# Editing a minibinder against a Pseudomonadaceae head-tail joining protein

The target is a head-tail joining protein from Pseudomonadaceae.

Target sequence: MSFADLMDDMDAAIMASLNDGTGDYLNAAGAVLAGGVEVILDKDVERLDIVSGMVDRAVTITVRRHLLQPLDRKGSFRLDPADWGADGKTWHIDGIAEDDGHLITFYVVP

Starting binder: PRRLPQRLGISAVILLAIRRSLKDAIRRVLTEPNPEGLTIKERLLQHASRQPASTRGVYIRAVEAEDA

Co-folded model of the target and the binder:
Amino acid sequence: MSFADLMDDMDAAIMASLNDGTGDYLNAAGAVLAGGVEVILDKDVERLDIVSGMVDRAVTITVRRHLLQPLDRKGSFRLDPADWGADGKTWHIDGIAEDDGHLITFYVVP
Amino acid sequence: PRRLPQRLGISAVILLAIRRSLKDAIRRVLTEPNPEGLTIKERLLQHASRQPASTRGVYIRAVEAEDA
Repeated sequence: MSFADLMDDMDAAIMASLNDGTGDYLNAAGAVLAGGVEVILDKDVERLDIVSGMVDRAVTITVRRHLLQPLDRKGSFRLDPADWGADGKTWHIDGIAEDDGHLITFYVVP
Repeated sequence: PRRLPQRLGISAVILLAIRRSLKDAIRRVLTEPNPEGLTIKERLLQHASRQPASTRGVYIRAVEAEDA
């Protein structure tokens, strides 16, 4: 069993049982590229602005990398308010915080 | 209901740190000697069993992909 196979099994288990909810992945034009995507939402992230030297609060969304085929870095995640309450909105991708080929974490903005 | 499954009471940053710890454990299982002749899952569960009680359940859930 390969490293990639073990990572995929582990990430499937994590995302299936430890996600915060699901949402839709949209391309830049607003078309749904994948539905029911399991999401981990982190609203307690610090992001250093290199220009100002200030540390700002940021929000990230982490999902399984393979669900995003193709990857549109200008896309968004649409979270339904019925499921997500105050966090239910369309979150626009504002950069990649981390991508190891198995999970990908985006900085997102409302 | 709007109450969704939670990360067993741990934050997203801790959950992702646990995942990183397990990723490192997978690398060790694949590269290091196996003198006890344990399966890959058994070695990952040993790693999980060494973790603090507050996070151990998350480690176990991540290793036991389905029913075992």

All structures and binding outcomes described here are computed predictions, not measurements.

## Helix 2 of the binder and its neighbours

The starting binder is the initial baseline, and the first variant applies A12G/L16V to its helix 2. A12 rests against the target's D42, while L16 only grazes target residues I40, T62 and L103. Predicted binding is greatly reduced, and no reliable bound arrangement emerges. Glycine and valine both favor a helix less than the residues they replace, so the pair may loosen helix 2.

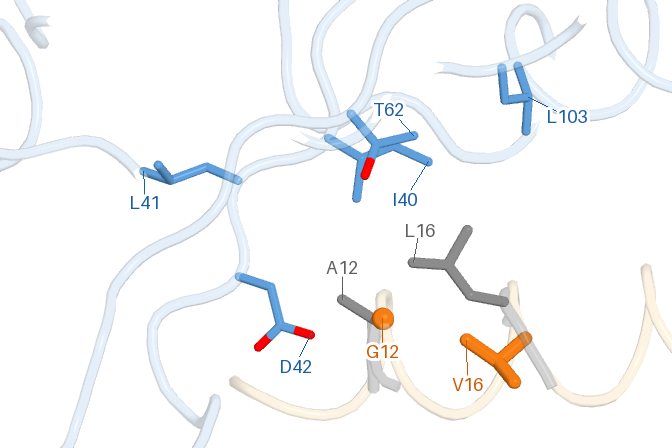
A12G/L16V near target residues I40, D42, T62 and L103, with old side chains in gray, new ones in orange and the target's in blue. Each close-up shows one of several predicted models, with close polar atoms joined by dashes; the text goes by what most predictions agree on, which may be fewer bonds.

R7T/K23F/L30S edits three separate sites. R7 forms a salt bridge with the target's D20, K23 pairs with its D100 while lying along its F3 and M7, and L30 covers its F3 and L6. The variant is predicted to impair binding severely, leaving the binder's placement uncertain. Losing positive charges and a hydrophobic side chain could all matter, but their effects cannot be separated.

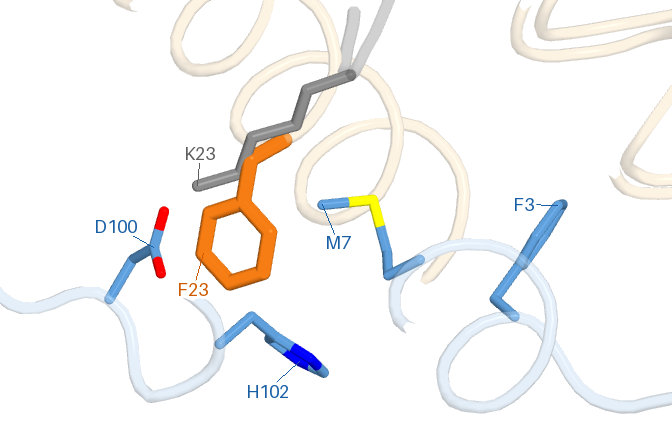
K23F with the target's F3, M7, D100 and H102.

I26F changes a helix 2 residue that nestles among the target's F3, L6 and M10. Predicted binding falls sharply, with no dependable complex to inspect. Since phenylalanine is also hydrophobic, the likely problem is shape: its broad, rigid ring may not fit where isoleucine does.

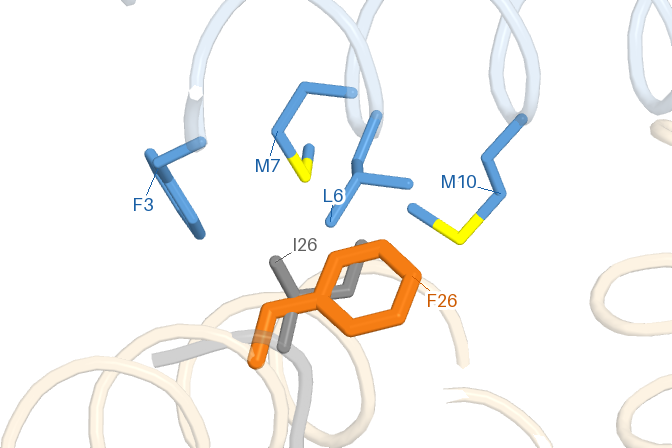
I26F among the target's F3, L6, M7 and M10.

R19Y/R61Y replaces two arginines. R19 makes salt bridges to the target's D11 and D100 and leans on its I14 and L103, while R61, in helix 4, meets its S17 and L18. Together the edits are predicted to impair binding greatly, and the binder has no well-defined position. Tyrosine cannot supply the charge that R19 offers the aspartates, although either edit may contribute.

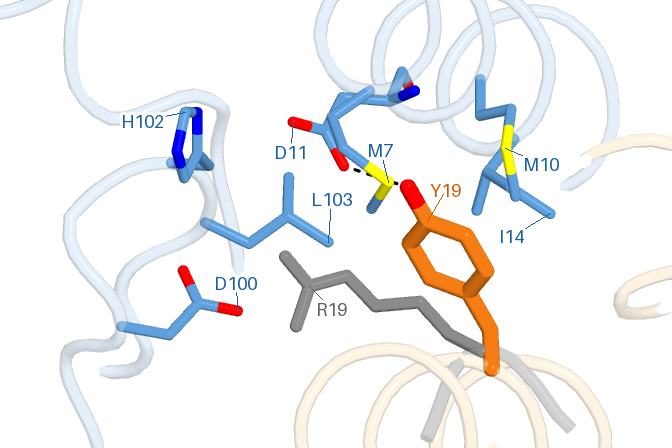
R19Y beside the target's D11, I14, D100 and L103.

## Along the target's N-terminal helix

R61L edits position 61 alone, where arginine lies against the target's S17 and L18. Predicted binding is reduced. Leucine keeps these contacts, and the binder's R3 now reaches the target's D20 and W84. Binder R7 also gains target L18, but binder L15 loses target I40. That shift in packing may be the cost, though the contacts offer no clear explanation.

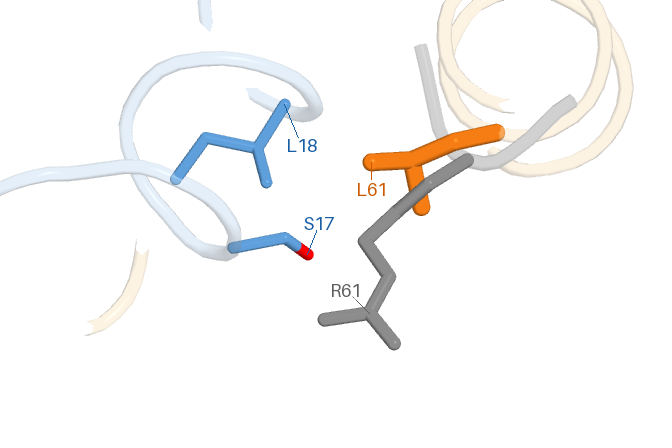
R61L next to the target's S17 and L18.

R7E/A12P alters the helix 1 arginine paired with the target's D20 and the helix 2 alanine touching its D42. The result is a large drop in predicted binding. E7 finds no lasting partner, while P12 touches the target's I40 and D42. The target's L18 gains the binder's L4 but loses its L8 and R61. Glutamate probably repels the aspartate that arginine attracted, and proline may distort the helix.

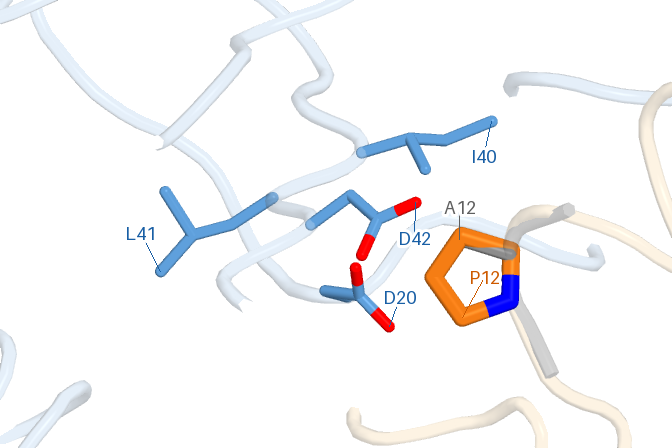
A12P with the target's D20, I40, L41 and D42.

L30Y replaces the helix 2 leucine that sits on the target's F3 and L6. This edit is predicted to impair binding strongly. Tyrosine retains those neighbours and adds packing and hydrogen bonds at the backbone of the target's M1 and S2, while binder L15 loses target I14. The larger ring may nudge helix 2 out of its best fit, and bonds to a potentially mobile chain end may give little in return.

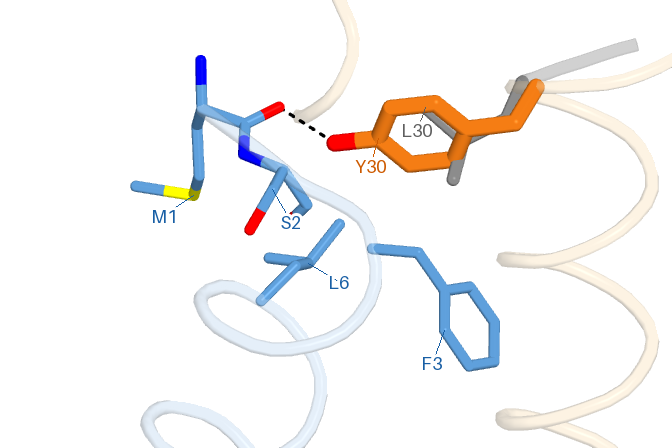
L30Y beside the target's M1, S2, F3 and L6.

In L15F/R61K, the original leucine contacts the target's I14, L18 and I40, and the arginine its S17 and L18. Predicted binding is much reduced. F15 additionally reaches the target's M15 and L103, but K61 only brushes the surface and the binder shifts. Binder K23 loses its salt bridge to target D100, and binder E66 moves close to the similarly charged target D9. The ring may be gaining its contacts by displacing the rest of the interface, though R61K could share the blame.

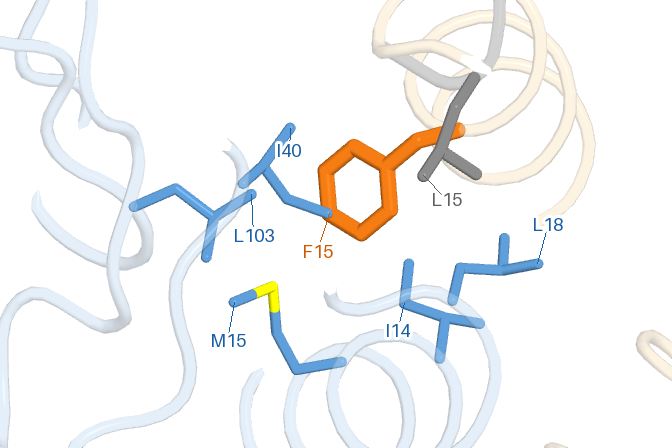
L15F among the target's I14, M15, L18, I40 and L103.

R19F changes only the arginine that bridges the target's D11 and D100 and lies over its I14 and L103. Predicted binding drops steeply, and no trustworthy pose remains. As with the tyrosine variant, a ring appears to be a poor substitute. Arginine probably suits this site because its hydrocarbon stem covers nonpolar residues while its charged tip meets the acids.

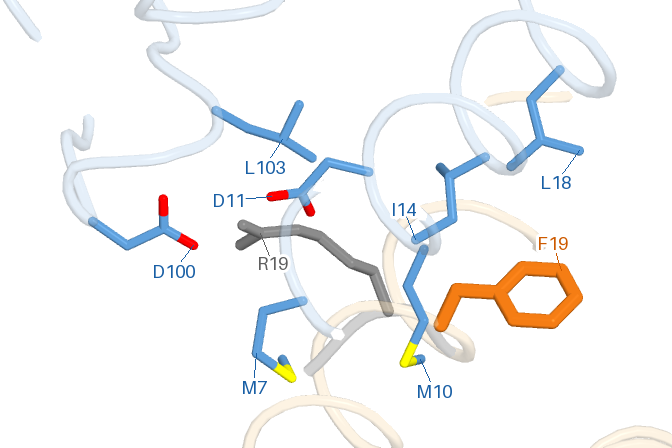
R19F with the target's M10, D11, I14, D100 and L103.

## Helices 4 and 1 of the binder

V13N/R27W/A62K spans helices 2 and 4. V13 lightly touches the target's D42, R27 lies against its F3, and A62 against its I14. The combination is predicted to impair binding heavily, and the modelled complex is too uncertain to read. A charge beside hydrophobic target I14, a bulky tryptophan and a helix-weakening asparagine are all plausible causes.

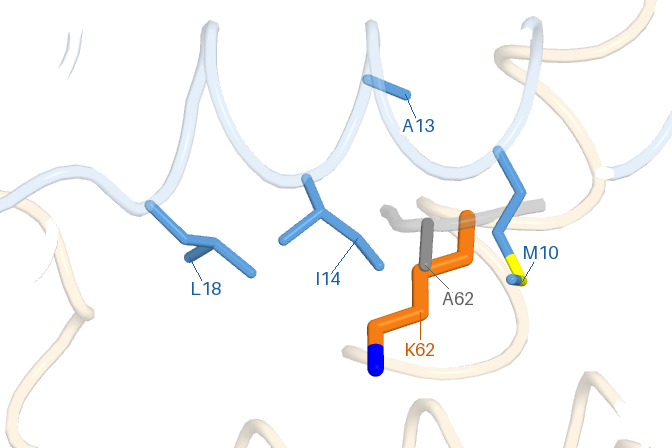
A62K near the target's M10, A13, I14 and L18.

E66M replaces a helix 4 glutamate that has no consistent contact with the target. Predicted binding is improved, and this variant becomes the baseline. M66 settles against the target's D9 and M10. The binder's Q6 and V58 gain target L18, and its R61 hydrogen-bonds to the backbone of target S17, although its L15 and A62 slip off target I14. Methionine likely helps by removing a negative charge near an acidic surface and adding flexible, nonpolar packing.

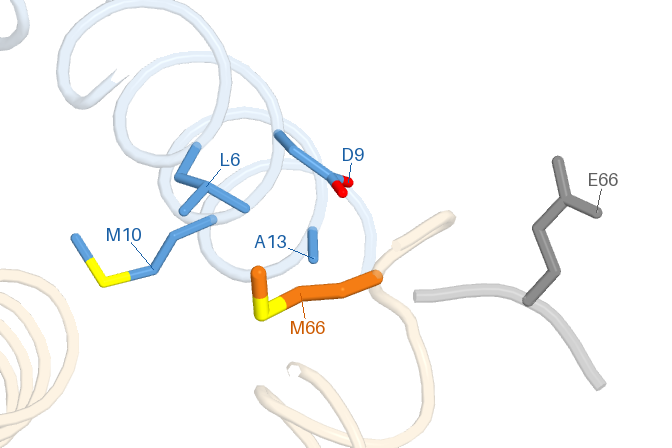
E66M beside the target's L6, D9, M10 and A13, with the old binder superimposed on the new pose.

P5R/Q6E/A62I builds on that baseline. In helix 1, P5 has no stable partner and Q6 touches the target's L18 and N19, while A62 now only skims its A13, I14 and L18. The variant is predicted to improve binding, and all three edits are carried forward. R5 takes over the salt bridge to target D20 from binder R7, E6 makes no steady contact, and I62 fits against the target's I14 and L18. Binder L15 regains target I14 but loses I40. Fuller hydrophobic packing and the relocated salt bridge are both credible sources of the gain.

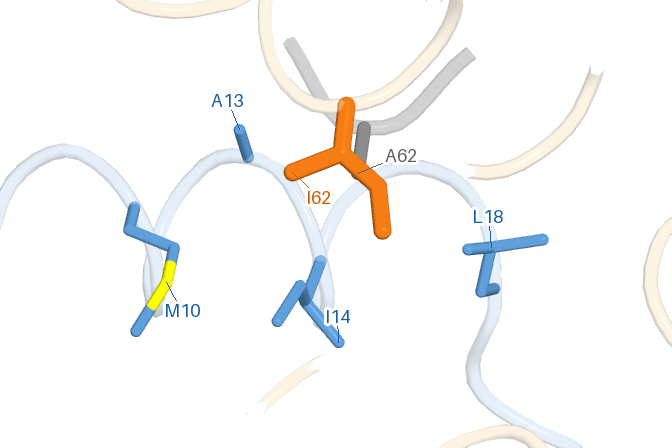
A62I with the target's M10, A13, I14 and L18.

A65I/A68V enlarges two alanines near the binder's C terminus. A65 is in marginal contact with the target's A13, and the backbone of A68 hydrogen-bonds to its D9. Predicted binding is essentially unchanged, so the baseline stays. I65 presses on target A13, and V68 meets the target's M1, L6 and D9. Binder D67 loses both its backbone hydrogen bond and its close charge opposition to target D9. The gains and losses may simply cancel.

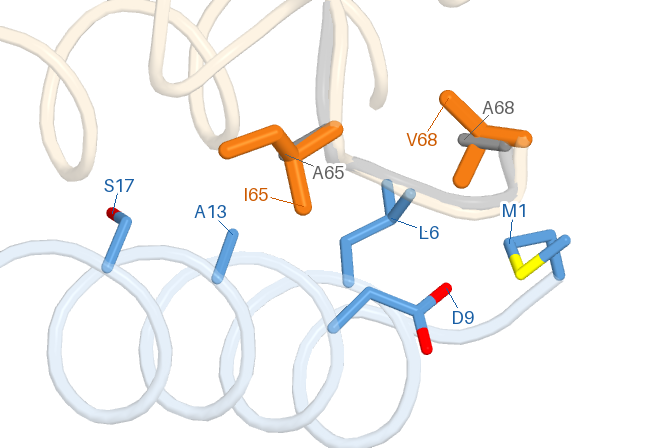
A65I/A68V alongside the target's M1, L6, D9, A13 and S17.

E6Q/D67F restores glutamine at position 6, where glutamate has no regular partner, and replaces a helix 4 aspartate. D67 hydrogen-bonds through its backbone to the target's D9, but also holds a negative charge close to it. Predicted binding improves, making this the new baseline. F67 lies on the target's L6 and Q6 just grazes its D20, while binder A68 loses its hydrogen bond to target D9. Trading repulsion for hydrophobic contact is a likely benefit, though both edits remove negative charge and neither is tested alone.

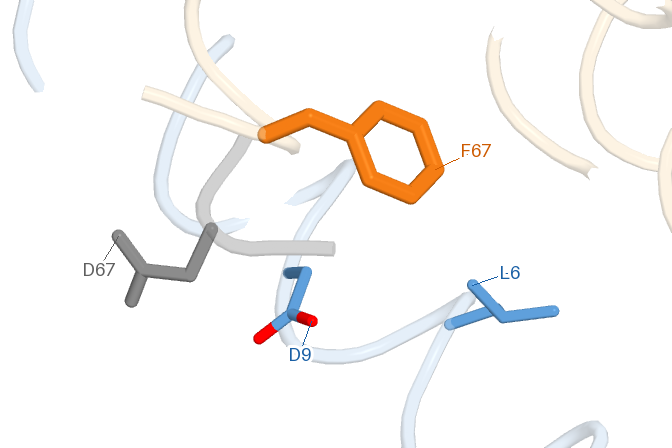
D67F next to the target's L6 and D9.

## Around the target's D42 and L18

Q6K/A12S/L16P edits residues with modest contacts: Q6 brushes the target's D20, A12 rests on its D42, and L16 skims its T62 and L103. A large reduction in predicted binding follows, and the edits are dropped. The backbone of S12 hydrogen-bonds to target D42, but K6 and P16 have no persistent partners, and binder L15 loses the target's I14 and L18. Proline lacks the amide hydrogen needed within a helix, so it may disturb helix 2 and dislodge the adjacent L15, though the other edits could also matter.

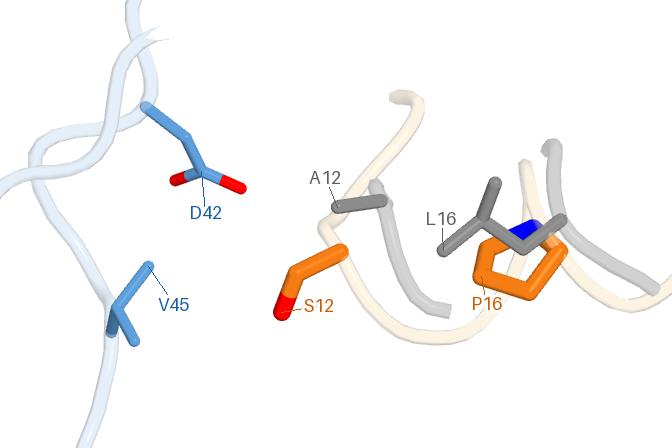
A12S/L16P near the target's D42 and V45, with the old binder superimposed on the new pose.

V13A/R61M changes two residues that scarcely reach the target in this baseline, V13 at its D42 and R61 at its S17. Predicted binding stays about the same, and the baseline is kept. The new alanine remains peripheral, while M61 gains target L18 and binder M66 loses target D9. R61 is less engaged here than in the starting binder, which may explain why this variant is tolerated when R61L is not.

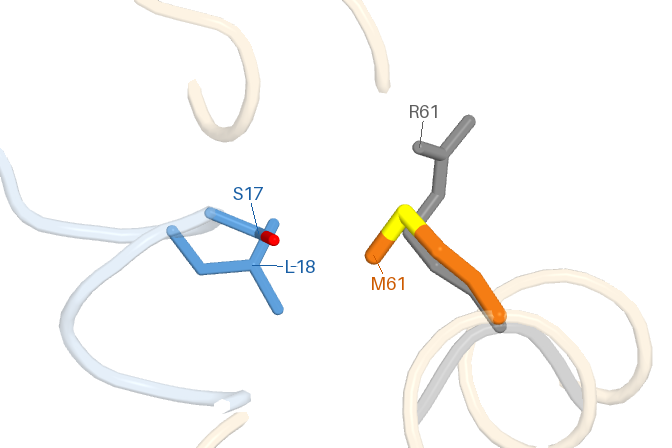
R61M beside the target's S17 and L18.

## The whole interface

The best design carries P5R/A62I/E66M/D67F. Its interface is modelled with confidence, and its predicted binding is greatly improved over the start.

Best design: PRRLRQRLGISAVILLAIRRSLKDAIRRVLTEPNPEGLTIKERLLQHASRQPASTRGVYIRIVEAMFA

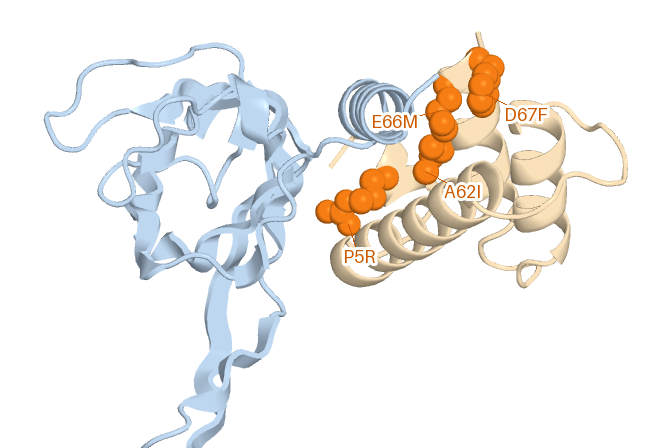
The final complex, with the target in pale blue, the binder in pale orange and the side chains changed by P5R/A62I/E66M/D67F as orange spheres.

The predictions favor a binder that covers the target's hydrophobic stripe of F3, L6, M7, M10, I14 and L18. Helix 2 does much of this with aliphatic side chains at L15, L22, I26 and L30, helped by the stem of R27 and by I40 in helix 3. Helix 4 extends the coverage with nonpolar I62, M66 and F67, of which only M66 is tested in isolation.

Around that stripe, the predictions favor long, positive side chains facing the target's acids. Binder R19 pairs with target D11 and D100, binder K23 with target D100, binder R20 with target E98, and a helix 1 arginine with target D20. Near the target's D9, nonpolar residues fare better than acidic ones.

The predictions argue against aromatic rings at binder positions 19, 26 and 30 and, less certainly, at 15, 23 and 27, where they appear only alongside other edits. Combined variants also caution against glycine or proline in helix 2 and a charge at position 62. Added contacts are not enough in themselves, since the favored designs extend the interface while keeping the salt bridges and core packing of helix 2.